Q: The target is a DUF3168 domain-containing protein from Pseudomonadota.

Target sequence: MTNASFALQSAVFAALCADETMQSLVGVPPRLYDAVPPNPVFPYAVLGDGSETNAGTATEESSEHILTLTAWSQNGGHAESKSIADAIRFRLNNATLSLDGHALVDLRFVDCDYARQTDGETYSAKLRFRAVTEPI

Starting nanobody sequence: QVQLVESGGGLVQAGGSLRLSCVVSGSISSVYTLGWYRQAPGKQRELVAAIASNGYTDYVDSVKGRFTISKDNAKKTVYLQMNSLKPEDTADYFCNLSIYNYGREEVWGQGTQVTVSS

Modelled complex:
């Protein structure tokens, strides 16, 4: 049986990698990573830290997930990282995704933090999503 | 099990053309990228061209306008049309399949040699 967090990440990666707007922004093959390679080519996006919390009741099993994705850019300002964040938000917010062994009950955008890094050249957009899953 | 078989390489004079083919055998997911990479002696393998399952394409700058990637879904085949060939295009050319289950998973072909004489 596939773990709910694993099934969720797999579905999110597949959805973003298939998305035409993501392809136009982070290339083909898409520069979307779980583990960032050394000296990555900009721009890229990465799945960051997350959590899974029991949200079930005595009679119903359920899990609540927090997912983070971070877009990284070196294109002279916030425009590129914001464009990537918008593409991720558009694809994932309220999305219907097929998870192996689980139902995705809800997938909602929570917030996004935009930052210029201390090197003065790198810009980030860190998105958080909340998901609810139930076993099938 | 997925396998990739390249064909179409060979010796050609500068200014000439070649068409590489890569046949995909086995089952693949609906979300994937097929690509051509090349490696010249003593150099790192580099991406030449890629085509996503939805038809979106990308090319390295040095081949834009000269090379065209395409696929035939019914034949499960990806092609690289190489026109206006130059001696610097000489390399082993490799077909690559990338799929996205949990992280990126890749399958490589055995390669086909392209030699461009001056």

A: All structures here, and all verdicts on binding, are computed rather than measured.

Q: What does Y56L do in the binder's CDR2?

A: Y56 lies against the target's E20, Q23, S24 and V28. Predicted binding is about the same with leucine, so the starting sequence remains the working design. L56 keeps only Q23, and the binder's N54, Y100 and Y102 also shed contacts, which suggests that the ring's broad coverage is dispensable.

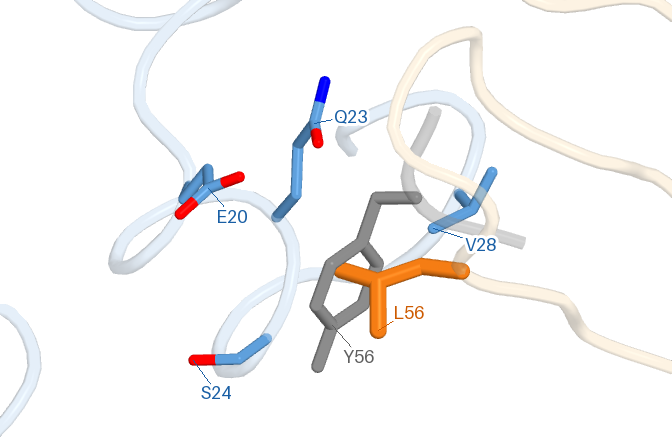
Y56L is shown with the old side chain gray, the new one orange, and target residues E20, Q23, S24 and V28 blue. Here and below, any dashes link polar atoms that lie close in one sampled model; some don't hold up in repeat predictions, and the text doesn't count them.

Q: And Y100I, in CDR3?

A: Y100 rests on the target's C17 and P30. The variant comes out behind in the prediction and is dropped. It has no reliable pose, but isoleucine may be unable to span helix and loop as the ring does.

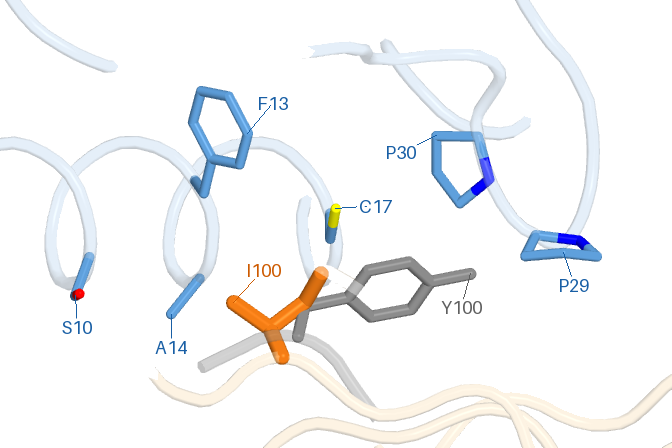
Y100I is shown with target residues including F13, C17 and P30.

Q: What about Y56N with R104F?

A: Y56 covers the target patch around Q23, while R104 in CDR3 meets the target's P29. Predicted binding is weaker, and neither edit stays. With no dependable model of the complex, the contacts cannot say which is responsible.

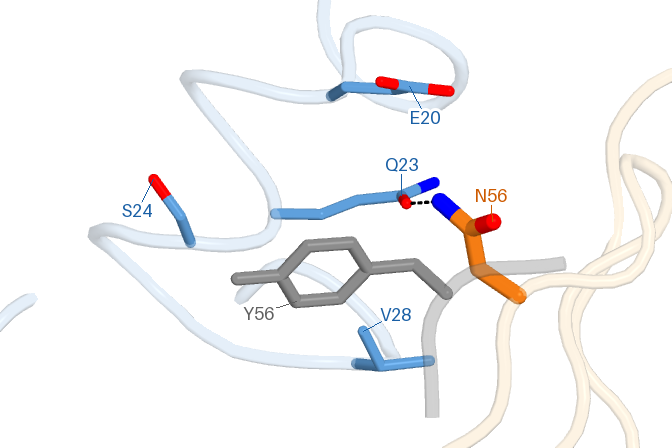
Y56N is shown beside target E20, Q23, S24 and V28.

Q: How does Y56R fare with N101Y?

A: Y56 has those same contacts, and N101 only grazes the target's S10. This pair comes out ahead in the prediction and enters the working design. R56 retains target Q23, S24 and V28, Y101 reaches target F6, and the binder's Y102 adds a backbone hydrogen bond to target Q9. The new aromatic contact may help, though neither edit is isolated.

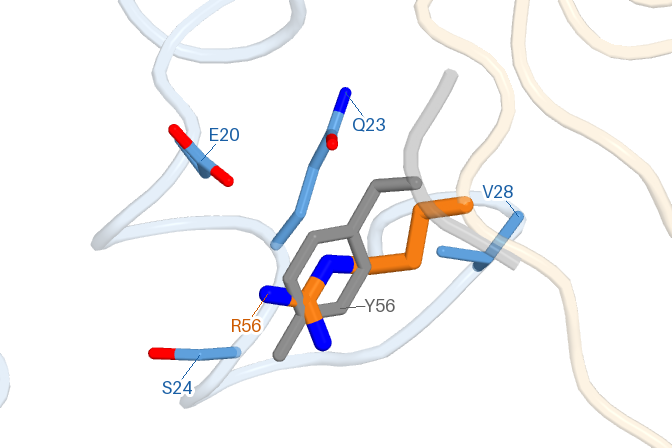
Y56R is shown beside target E20, Q23, S24 and V28.

Q: What happens with V31I and Y102F?

A: V31 in CDR1 touches the target's C17 and A18. Y102 sits against target F6 and Q9, hydrogen bonding to the latter. Predicted binding weakens, so both edits are discarded. I31 keeps only A18, and F102 only F6. Removing the hydroxyl plausibly costs the hold on Q9, but V31I may contribute.

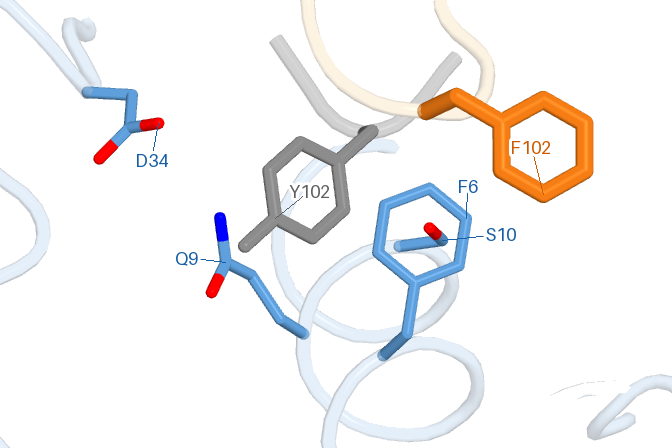
Y102F is shown with target F6, Q9, S10 and D34.

Q: And G103D?

A: G103 just brushes the target's F13 and D34. Predicted binding is far stronger, and D103 joins the working design. The contacts do not explain this: aspartate hardly touches those residues either. Elsewhere, binder A50 gains target P29, V31 loses target C17, and Y102 loses its backbone hydrogen bond. Replacing a flexible glycine might steady CDR3.

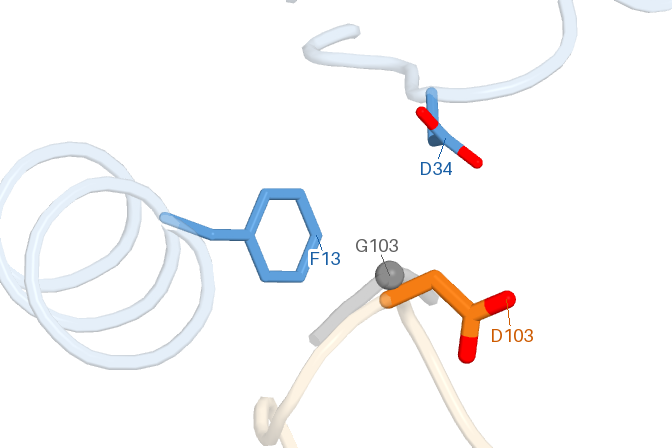
G103D is shown near target F13 and D34.

Q: What do A50R and I51V do together?

A: In CDR2, A50 nestles against the target's V28 and P29, while I51 scarcely reaches V28. The variant falls far behind in the prediction and is set aside. No trustworthy pose emerges. Arginine may be too bulky for alanine's place against this loop, although I51V cannot be cleared.

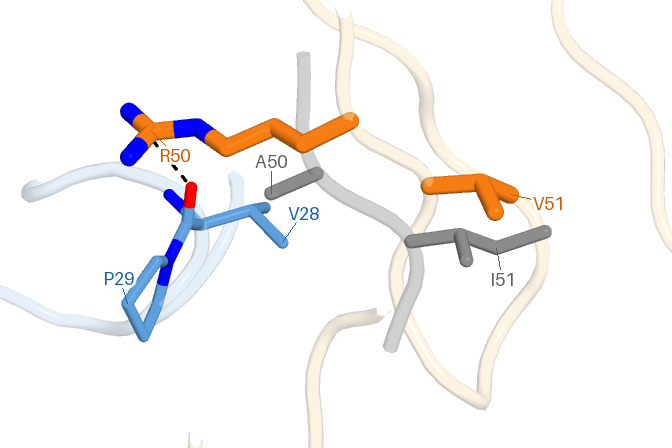
A50R and I51V are shown with target V28 and P29.

Q: How about Y100L with D103E?

A: Y100 now lies on the target's F13 and C17, and D103 skims target F13 and D34. Predicted binding is far weaker, so the working design stands. The complex cannot be modelled confidently. Both aliphatic replacements at binder position 100 accompany losses, suggesting that the ring matters, but the longer acid at 103 could also hurt.

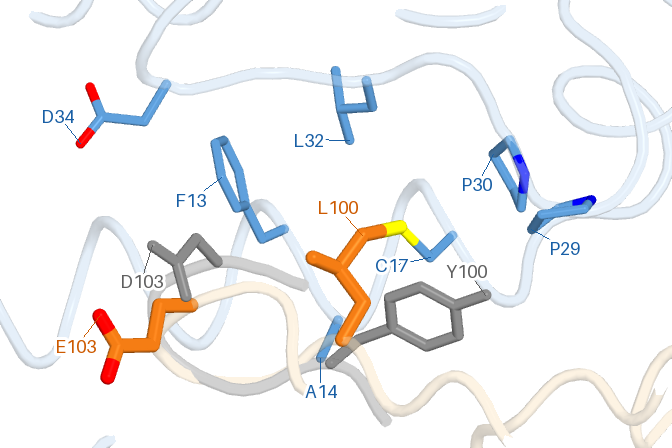
Y100L and D103E are shown with target residues including F13, C17 and D34.

Q: What does S98Q change?

A: The binder's S98, in CDR3, has no consistent contact with the target. Glutamine comes out ahead in the prediction and is carried forward. Q98 reaches target P29, which binder A50 and R104 release, and R104 now hydrogen bonds to the backbone of target P30 and L32. The longer side chain may take over the proline contact, freeing arginine to engage the loop's carbonyls.

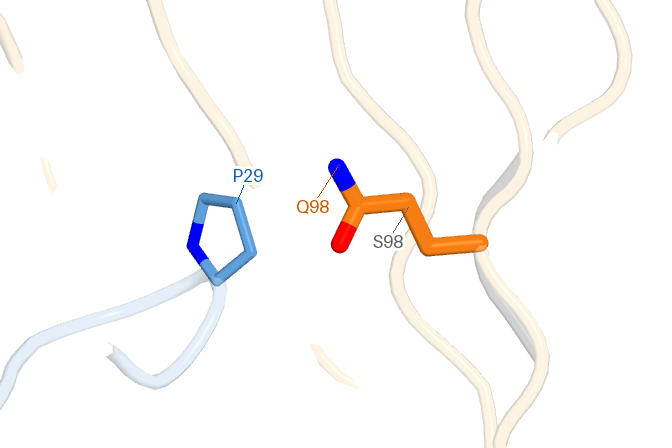
S98Q is shown beside target P29.

Q: And D58Q, in CDR2?

A: D58 leans on the target's V28. Predicted binding is essentially unchanged, so aspartate stays. Q58 keeps the contact and adds a hydrogen bond to that valine's backbone, which perhaps only replaces a bond to water.

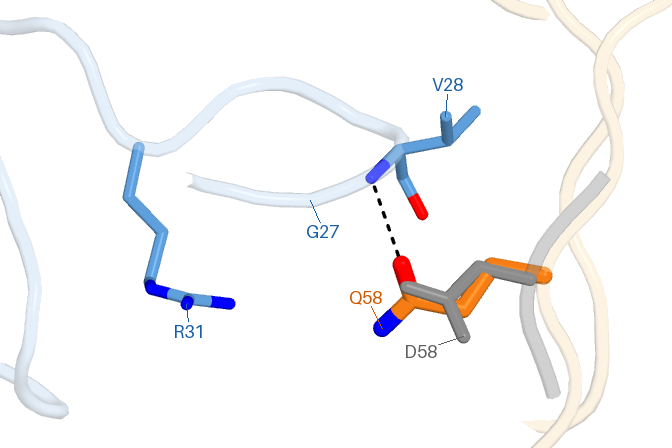
D58Q is shown with target G27, V28 and R31.

Q: What follows from Y102G?

A: Y102 contacts the target's F6 and Q9, with a hydrogen bond to Q9. The prediction puts glycine far behind, and tyrosine is retained. G102 makes backbone hydrogen bonds to target Q9 and S10, but these apparently cannot replace a ring lying against the helix.

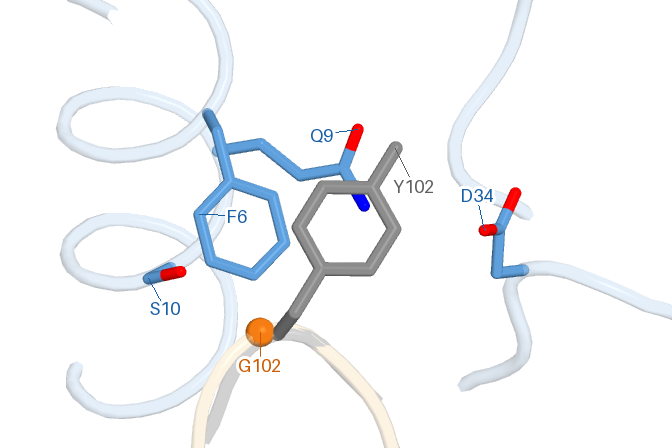
Y102G is shown with target F6, Q9, S10 and D34.

Q: What about R56N?

A: R56 stretches across the target's Q23, S24 and V28. The variant comes out about level in the prediction, and arginine stays. N56 simply hydrogen bonds to Q23, so this position seems tolerant. That hints that R104F drove the earlier loss and N101Y the earlier gain, though the surrounding sequence has since changed.

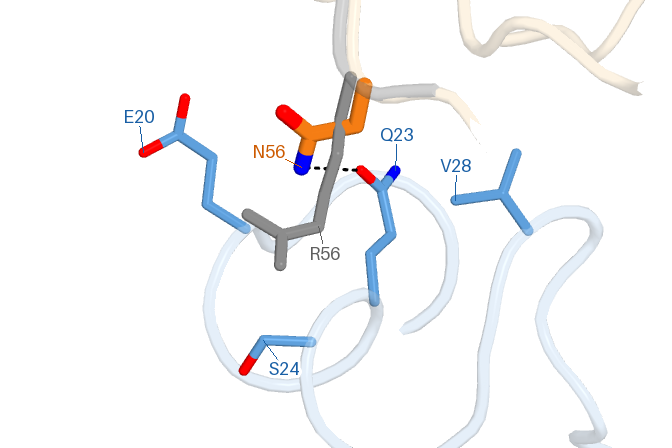
R56N is shown beside target E20, Q23, S24 and V28.

Q: And its neighbour, with T57N?

A: T57 makes only glancing contact with the target's V28. Predicted binding holds roughly steady, and the edit is not adopted. N57 is equally peripheral. Binder R56 gains a salt bridge to target E20 and R104 meets target Y33, while D58 loses target V28. These shifts may offset one another.

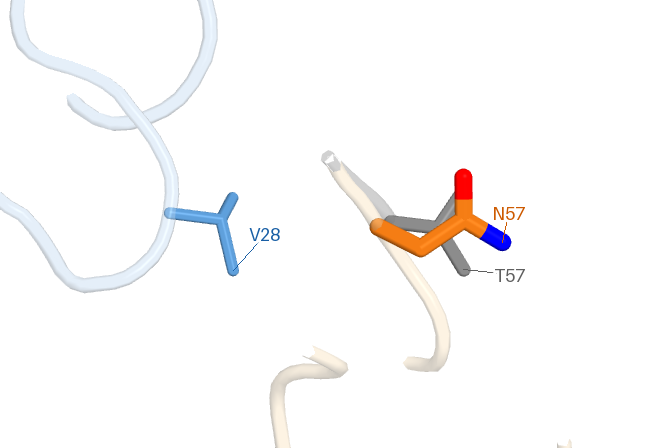
T57N is shown near target V28.

Q: How does Y102M fare?

A: Y102 still lies on the target's F6 and Q9 and hydrogen bonds to Q9. With methionine, predicted binding is weaker, leaving the working design as it is. M102 touches both residues but lacks the hydrogen bond, suggesting that nonpolar contact does only part of tyrosine's job.

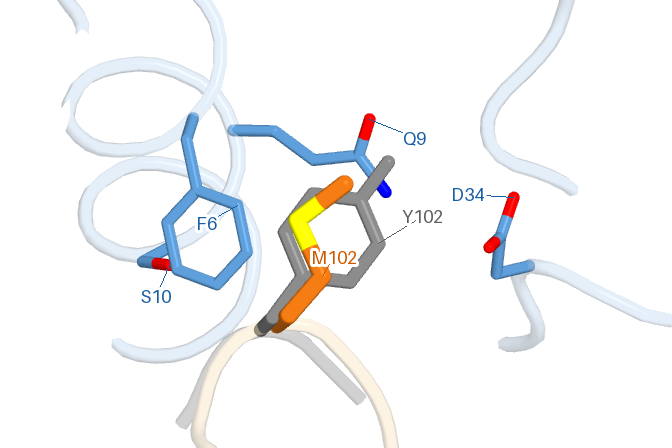
Y102M is shown with target F6, Q9, S10 and D34.

Q: What about Y101F with Y102N?

A: Y101 by now only grazes the target's S10 and F13, while Y102 holds target F6 and Q9. This variant comes out far behind in the prediction and is rejected. F101 brushes target A14, and N102 has only faint contacts with the target's S10, A11, A14, S98 and D100, suggesting a shifted pose. Losing Y102 is the likelier cause, given the other variants there, but the edits are not separated.

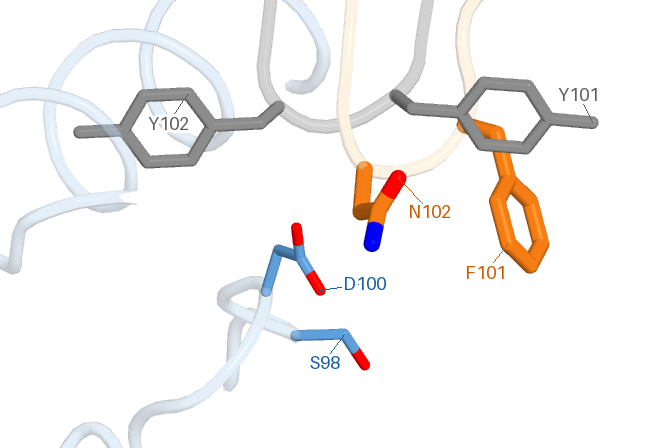
Y101F and Y102N are shown near target S98 and D100, with the old binder laid onto the new pose.

Q: Which design is best overall?

A: The working design carrying Y56R, S98Q, N101Y and G103D. Its predicted binding is far stronger than the starting nanobody's, and its interface is modelled with confidence.

Final sequence: QVQLVESGGGLVQAGGSLRLSCVVSGSISSVYTLGWYRQAPGKQRELVAAIASNGRTDYVDSVKGRFTISKDNAKKTVYLQMNSLKPEDTADYFCNLQIYYYDREEVWGQGTQVTVSS

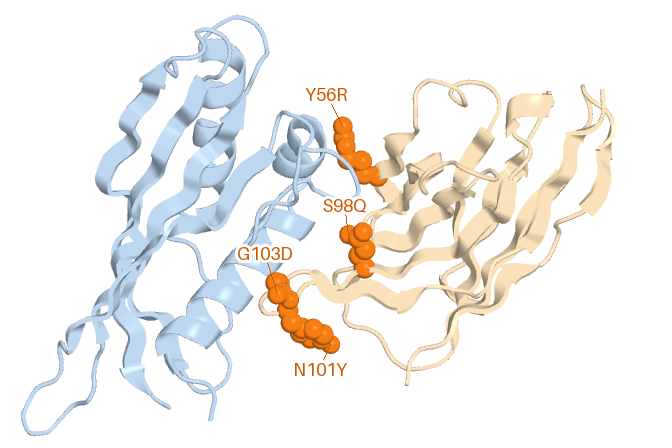
The final complex is shown with the target pale blue, the binder pale orange, and side chains that differ from the start as orange spheres.

Q: What does this target want from a binder?

A: The predictions favor CDR3 tyrosines against the target's helical surface. Binder Y100 covers target F13 and C17 and reaches the loop at P30, while Y102 offers a ring to target F6 and a hydrogen bond to Q9. Along the target loop, they favor glutamine at binder position 98 against P29, accompanied by R104 bonding to the backbone of P30 and L32. Binder T33 and L47 also meet P29, and the small A50 sits on target V28.

Aspartate is strongly favored over glycine at binder position 103, for unclear reasons, since it lies near the like-charged target D34. Tyrosine at 101 belongs to a favorable pair of edits, without separate proof of its value. Binder positions 56 to 58 accept the single edits tried, and extra polar contacts there bring no clear predicted gain.

The predictions argue against replacing Y100 or Y102. Less certainly, because the evidence comes from paired edits, they also discourage a bulky charged residue at binder position 50 and phenylalanine at 104.